A methionine on the last helix of the target, a bacterial four-helix bundle protein, sits amid a largely hydrophobic site with charged residues at its rim. The binder is an 82-residue minibinder. All structures and outcomes here are computed, and none is measured in an experiment.

Target: MDFVAELYKELEKFPAQERFGLTAQLQRAAISIPSNIAEGAARKNTRELVQFLHIARGSLSELDTQLEICLRVRHLERTAYDRLAGKLDEIGRMLNGLIKSLANRR

Starting design: SYEILILLIRLIIALMFGDGELVIELFEKLAKIVGSEELRELIEELKKGGFEDEDIEEAFDVVIEPFEEEFEEEEEEEEEEE

In silico complex, binder last:
Amino acid sequence: MDFVAELYKELEKFPAQERFGLTAQLQRAAISIPSNIAEGAARKNTRELVQFLHIARGSLSELDTQLEICLRVRHLERTAYDRLAGKLDEIGRMLNGLIKSLANRR
Amino acid sequence: SYEILILLIRLIIALMFGDGELVIELFEKLAKIVGSEELRELIEELKKGGFEDEDIEEAFDVVIEPFEEEFEEEEEEEEEEE
């Protein structure tokens, strides 16, 4: 499942009134996750890499909340929410596991 | 160890984009470095059954488990009180 592409497809269905509201916020958070993980990979030391992973985790948490808001205000159908939130939870568990392992590495 | 870390990071990004071919390639590289029979078996299942999220997460955990074990050993040495 291409998470980012599927999210963008769902955002196309949102009311135009949300273009600069929820739609923009979800897009920004969704882009920020892989962007910060990739930025961490470009670093030469673990300390800087971990900093970027923490930023990505923050964006992931933000997006998780934003998806729930979209469900509650009925911009997102339950089935689409379940697919997107489920994938995000999977990525979140893997990201959290990696961060935890790096914080404990000594 | 840093090579493993970079591969894991690339793996997470590939998963977000649904790039199944890259995911398998990255797991194969990890399997060569880690030498895990369990990981090799999971990779073969991914190739046969397609791209199942549960199998991917399980394979990821196999790679990451050694990092967690290192911490638990050091923590017990430093915090052993009782």

The binder's first helix lies against target P34, I37, A41, L49, L98 and that methionine, M94. Its fourth helix follows the target from E90 to L98. Edits always name binder residues, and each variant is compared with the parent, the best design so far.

## Variant 1: Y2W, I6M, F67L, F71Y

Binder Y2 hydrogen-bonds to the target's R43 backbone and rests on L49. I6 contacts target A41, F67 grazes S101, and F71 has no steady partner. The variant is predicted to bind far worse. Y71 reaches target R105, but the pose shifts and W2 loses the R43 bond, a possible cost of removing the tyrosine hydroxyl.

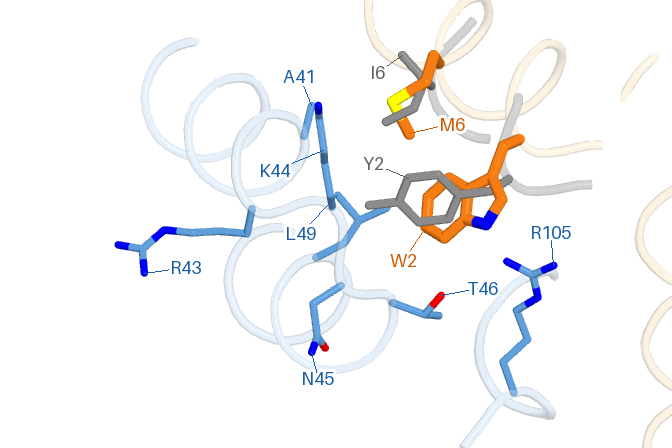
Y2W and I6M near target A41, R43 and L49, with old side chains gray, new ones orange and target residues blue. In every panel, a dashed line is a polar contact in that particular model; the text counts only contacts that most of the models share.

## Variant 2: E57L, F67R, E74D

Binder E57 forms a salt bridge with target R93 beside the like-charged E90, F67 brushes S101, and E74 is free. Predicted binding is far worse. The binder cannot be placed reliably, so contacts offer no explanation, though leucine cannot keep the salt bridge.

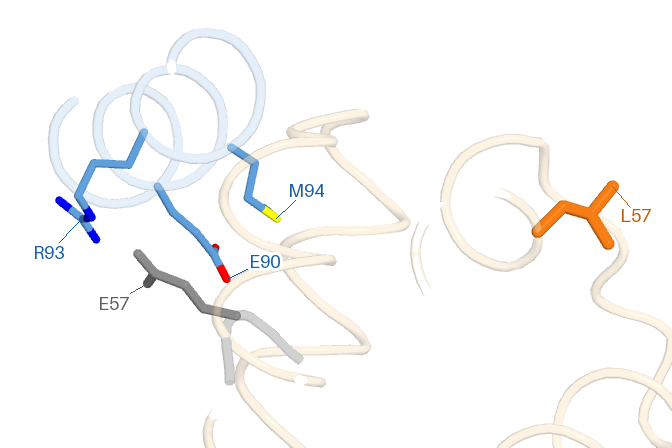
E57L, overlaid on the parent's pose, with target E90, R93 and M94.

## Variant 3: F17Y

Binder F17 lies against target V4 and P34. Tyrosine is predicted to bind worse. It keeps both partners, while distant binder Y2 leaves target L49. The contacts say little about why; the hydroxyl may suit this nonpolar patch poorly.

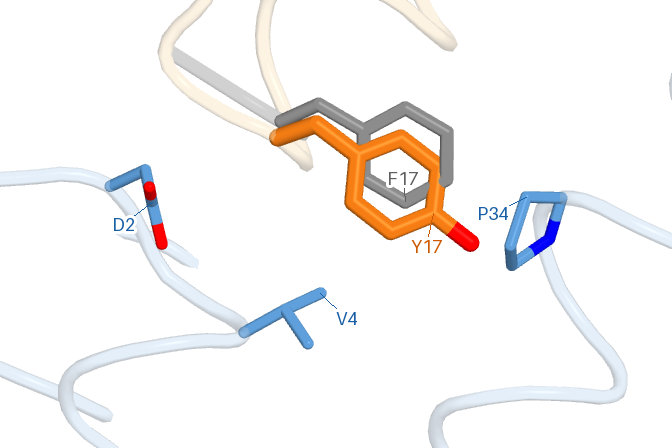
F17Y with target D2, V4 and P34.

## Variant 4: I9A

Binder I9 sits among target I37, A41, L49 and L53. Alanine is predicted to bind better, and this variant becomes the parent. A9 only skims the target, but binder Y2 trades L49 for target N45 and T46, adding a hydrogen bond to the N45 backbone. Less bulk probably lets the helix settle more favorably.

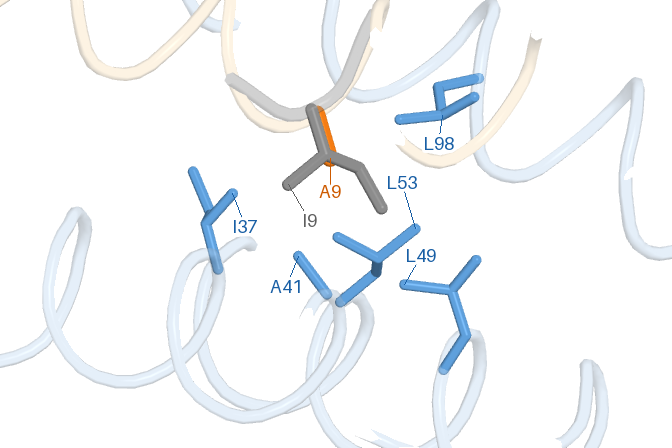
I9A with target I37, A41, L49 and L53.

## Variant 5: I64L

Binder I64 covers target G97, L98 and S101. Predicted binding is about the same, so the parent stays. L64 retains only G97, suggesting some tolerance here.

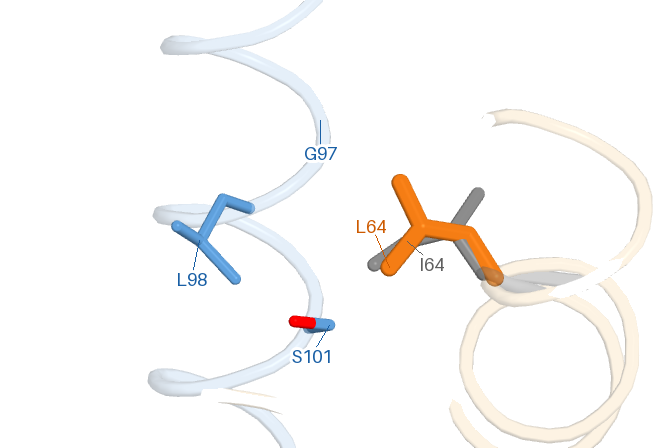
I64L with target G97, L98 and S101.

## Variant 6: I13L, L15D, F60R, E70S

Binder I13 contacts target P34, I37 and A38, L15 and F60 both meet M94, and E70 has no steady partner. The variant is predicted to bind far worse. L13 keeps its neighbors, but D15 and R60 bring charges against target M94, with D15 also near the acidic E90. Those mismatches are plausible causes.

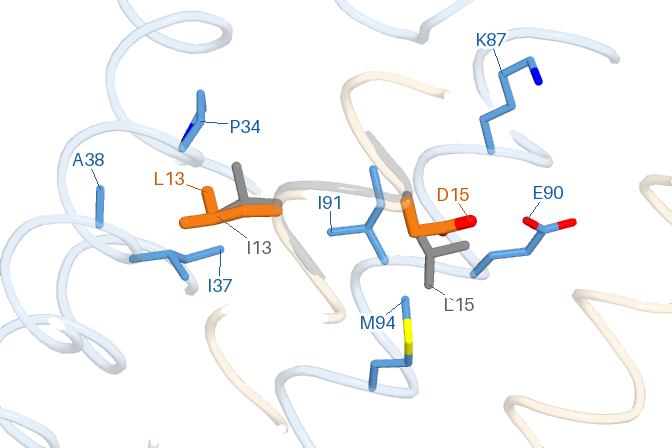
I13L and L15D with target P34, I37, E90 and M94.

## Variant 7: S1N, D53E, E72I

Binder D53 lies against target E90, while S1 and E72 lightly touch R105 and N104, respectively. Predicted binding is essentially unchanged, and the parent stays. E53 preserves the like-charge pairing, and the other edits are peripheral.

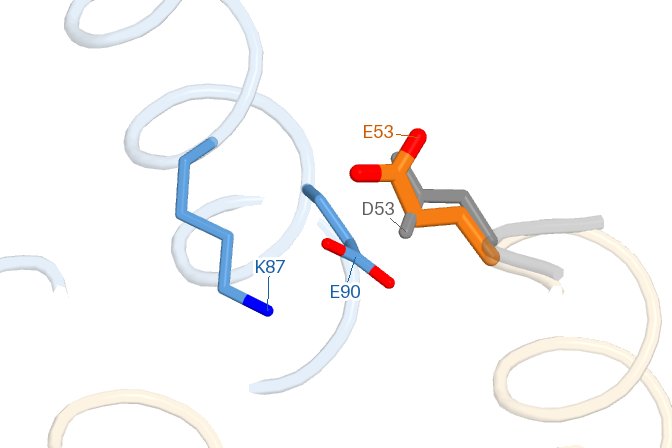
D53E with target K87 and E90.

## Variant 8: A9N, I56K, F60E, E68R

Binder F60 rests on target M94. The others make glancing contacts: A9 with target I37, A41 and L98, I56 with E90 and M94, and E68 with N104. The combination is predicted to bind far worse, and no dependable pose emerges. Polar groups at hydrophobic positions may be responsible.

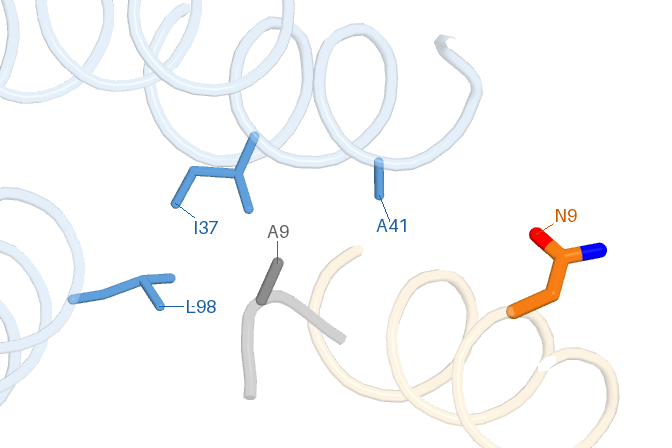
A9N, overlaid on the parent's pose, with target I37, A41 and L98.

## Variant 9: L5A, L8H, D53S, E70M

Binder L5, L8 and D53 contact target L102, L98 and E90, respectively, and E70 is free. The variant is predicted to bind worse. A5 and H8 keep their partners with smaller or more polar side chains, and binder Y2 loses its bond to target R43. These costs may outweigh any relief from removing the charge beside E90.

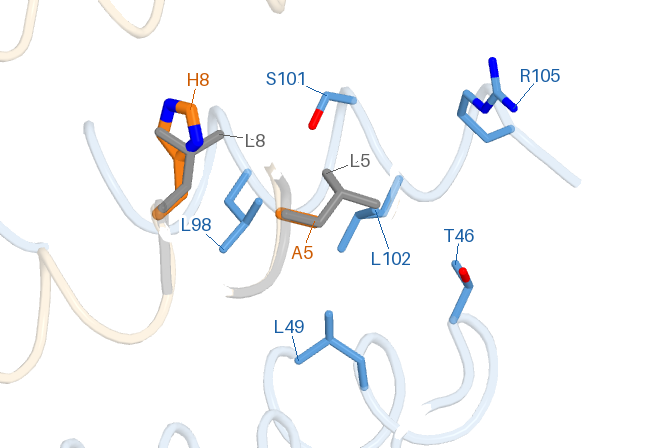
L5A and L8H with target L98 and L102.

## Variant 10: L8I, F60I, I64V, F67L

Binder L8 touches target L98, F60 meets M94, and I64 spans G97, L98 and S101. F67 rests on target S101 and bonds through backbone to N104. Predicted binding is far worse. I8 and I60 hold their partners, but V64 and L67 lose steady contact. Shrinking several fourth-helix side chains together probably loosens that flank.

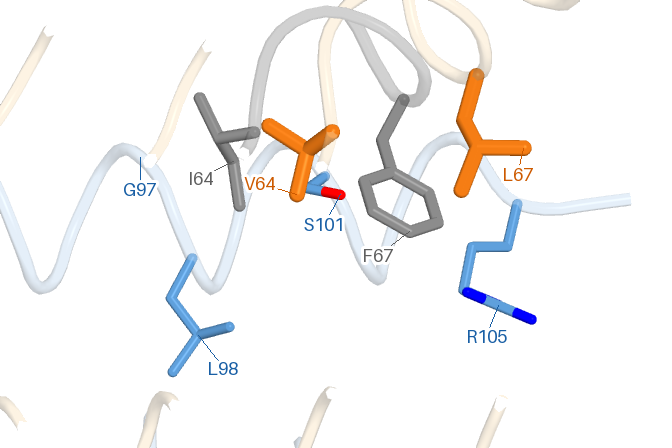
I64V and F67L with target G97, L98 and S101.

## Variant 11: M16Y

Binder M16 nestles among target F3, I33, P34 and I91, with a backbone-to-backbone hydrogen bond to F3. Tyrosine is predicted to bind about equally well, and the parent stays. Y16 adds target V4 and a hydrogen bond to the A30 backbone, perhaps offset by binder I13 leaving P34 and binder I64 leaving S101.

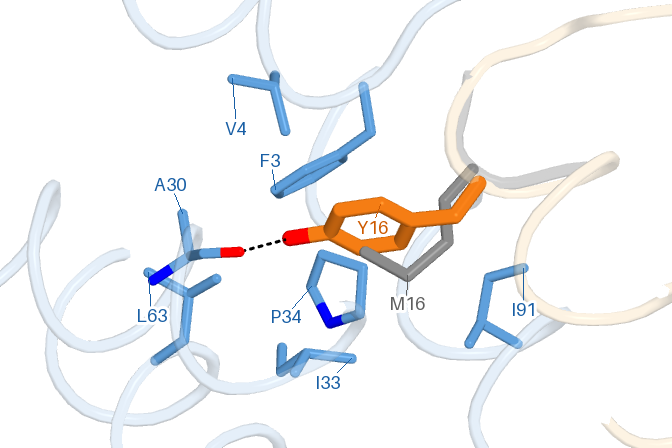
M16Y with target F3, V4, A30, I33, P34 and I91.

## Variant 12: A9E, E57L, F71Y

Binder A9 skims target I37, A41 and L98. E57 contacts target E90 and M94 and pairs with R93, while F71 meets N104. The variant is predicted to bind worse. E9 pushes a charge among target I37, A41 and L49, L57 gives up the salt bridge, and Y71 moves to R105. Binder Y2 also loses target N45, consistent with bulk at position 9 undoing the earlier settling.

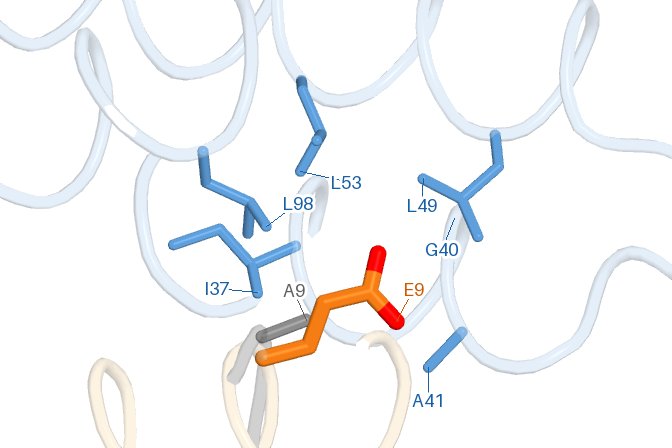
A9E with target I37, A41 and L49.

## Variant 13: L15T, M16Y, G18D

Binder L15 contacts target M94, M16 occupies the pocket by F3, and G18 shares a backbone hydrogen bond with M1. Together the edits are predicted to bind better, and all three enter the parent. T15 adds target I91 and a backbone bond to K87, Y16 again reaches A30, and D18 lies against M1 and D2. Since M16Y alone is neutral, the gain likely needs one or both of the other edits.

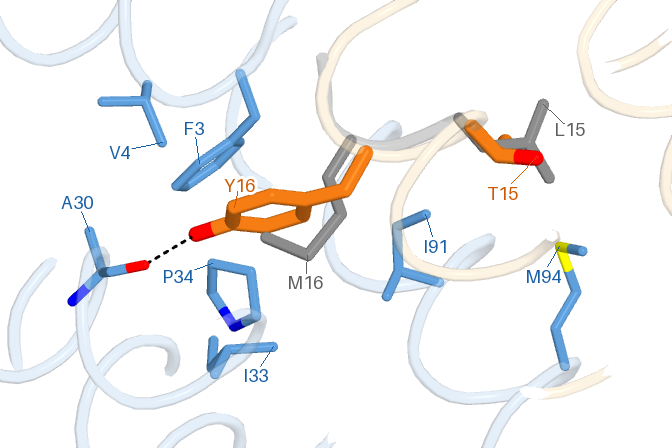
M16Y and L15T with target F3, A30, I91 and M94.

## Variant 14: L8Q, Y16F, F17L, D18R

Binder L8 contacts target L98, Y16 bonds to the F3 and A30 backbones, F17 covers V4 and P34, and D18 bonds to M1. Predicted binding is worse. Q8 stays on target L98, but F16 loses both bonds and L17 leaves its patch. R18 exchanges target M1 for a salt bridge with E90, which apparently cannot compensate.

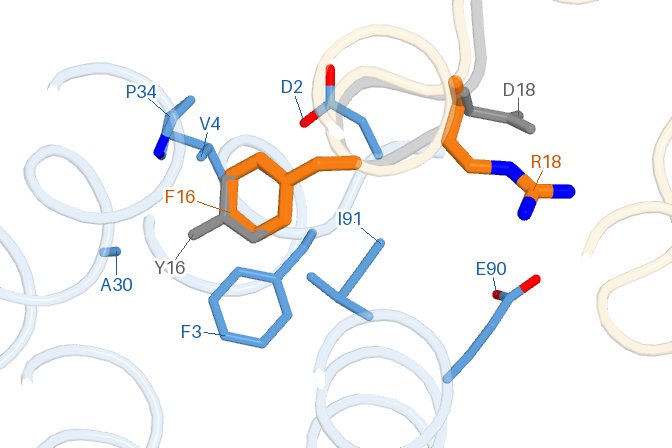
Y16F and D18R with target D2, F3, A30 and E90.

## Variant 15: Y2H

Binder Y2 lies along target K44, N45 and T46, bonding to the R43 and N45 backbones. Histidine leaves predicted binding about level, and the parent stays. H2 keeps the R43 bond and swaps the N45 bond for one to T46, so another polar ring seems to serve.

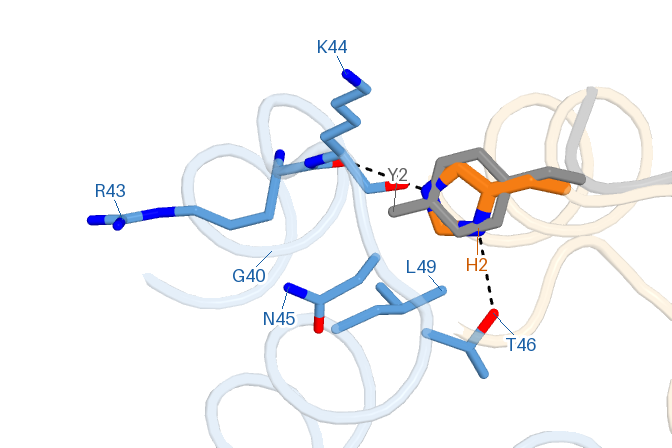
Y2H with target R43, K44, N45 and T46.

## Variant 16: L5Y, F60Y, F67L, E76D

Binder L5 contacts target L102 and F60 meets M94, while F67 and E76 graze L102 and R106, respectively. The variant is predicted to bind better, and all four edits are kept. Y5 spreads across target L98, S101, L102 and R105, and Y60 adds a hydrogen bond to the M94 backbone. L67 and D76 make little or no contact, so the tyrosines are the likelier contributors, though neither is tested alone.

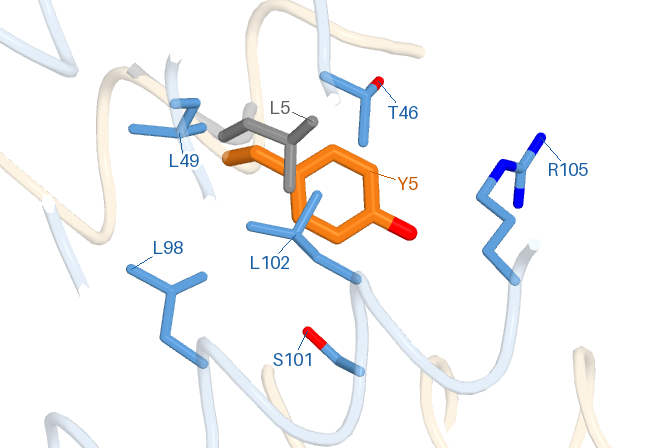
L5Y with target L98, S101, L102 and R105.

## What the target wants

Variant 16 is the best design overall and is predicted to bind far better than the start. It carries L5Y, I9A, L15T, M16Y, G18D, F60Y, F67L and E76D.

Final design: SYEIYILLARLIIATYFDDGELVIELFEKLAKIVGSEELRELIEELKKGGFEDEDIEEAYDVVIEPLEEEFEEEEDEEEEEE

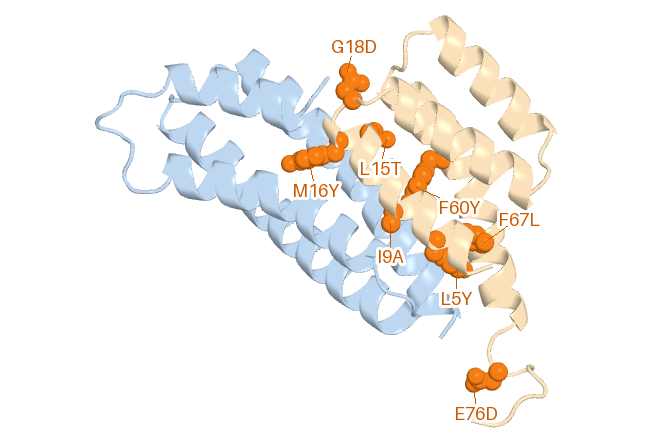
The final complex, with the target pale blue, the binder pale orange and side chains that differ from the start as orange spheres.

The predictions favor a hydrophobic first helix, with binder L8, I12 and I13 covering target L98, I37 and their neighbors. Single edits support a small side chain at binder position 9, phenylalanine over tyrosine at 17, and a hydrogen-bonding ring at 2 for the target's R43 loop.

Evidence from combined edits favors tyrosine at binder positions 5 and 60, against target L102 and M94, and T15, Y16 and D18 around the target's N-terminus and I91. On the fourth helix, the predictions favor keeping binder E57 opposite target R93 and isoleucine or leucine at 64.

Variants with charges at binder positions 9, 15 or 60, or with several fourth-helix side chains trimmed together, are predicted to bind worse. These are choices to avoid, although each appears only alongside other edits.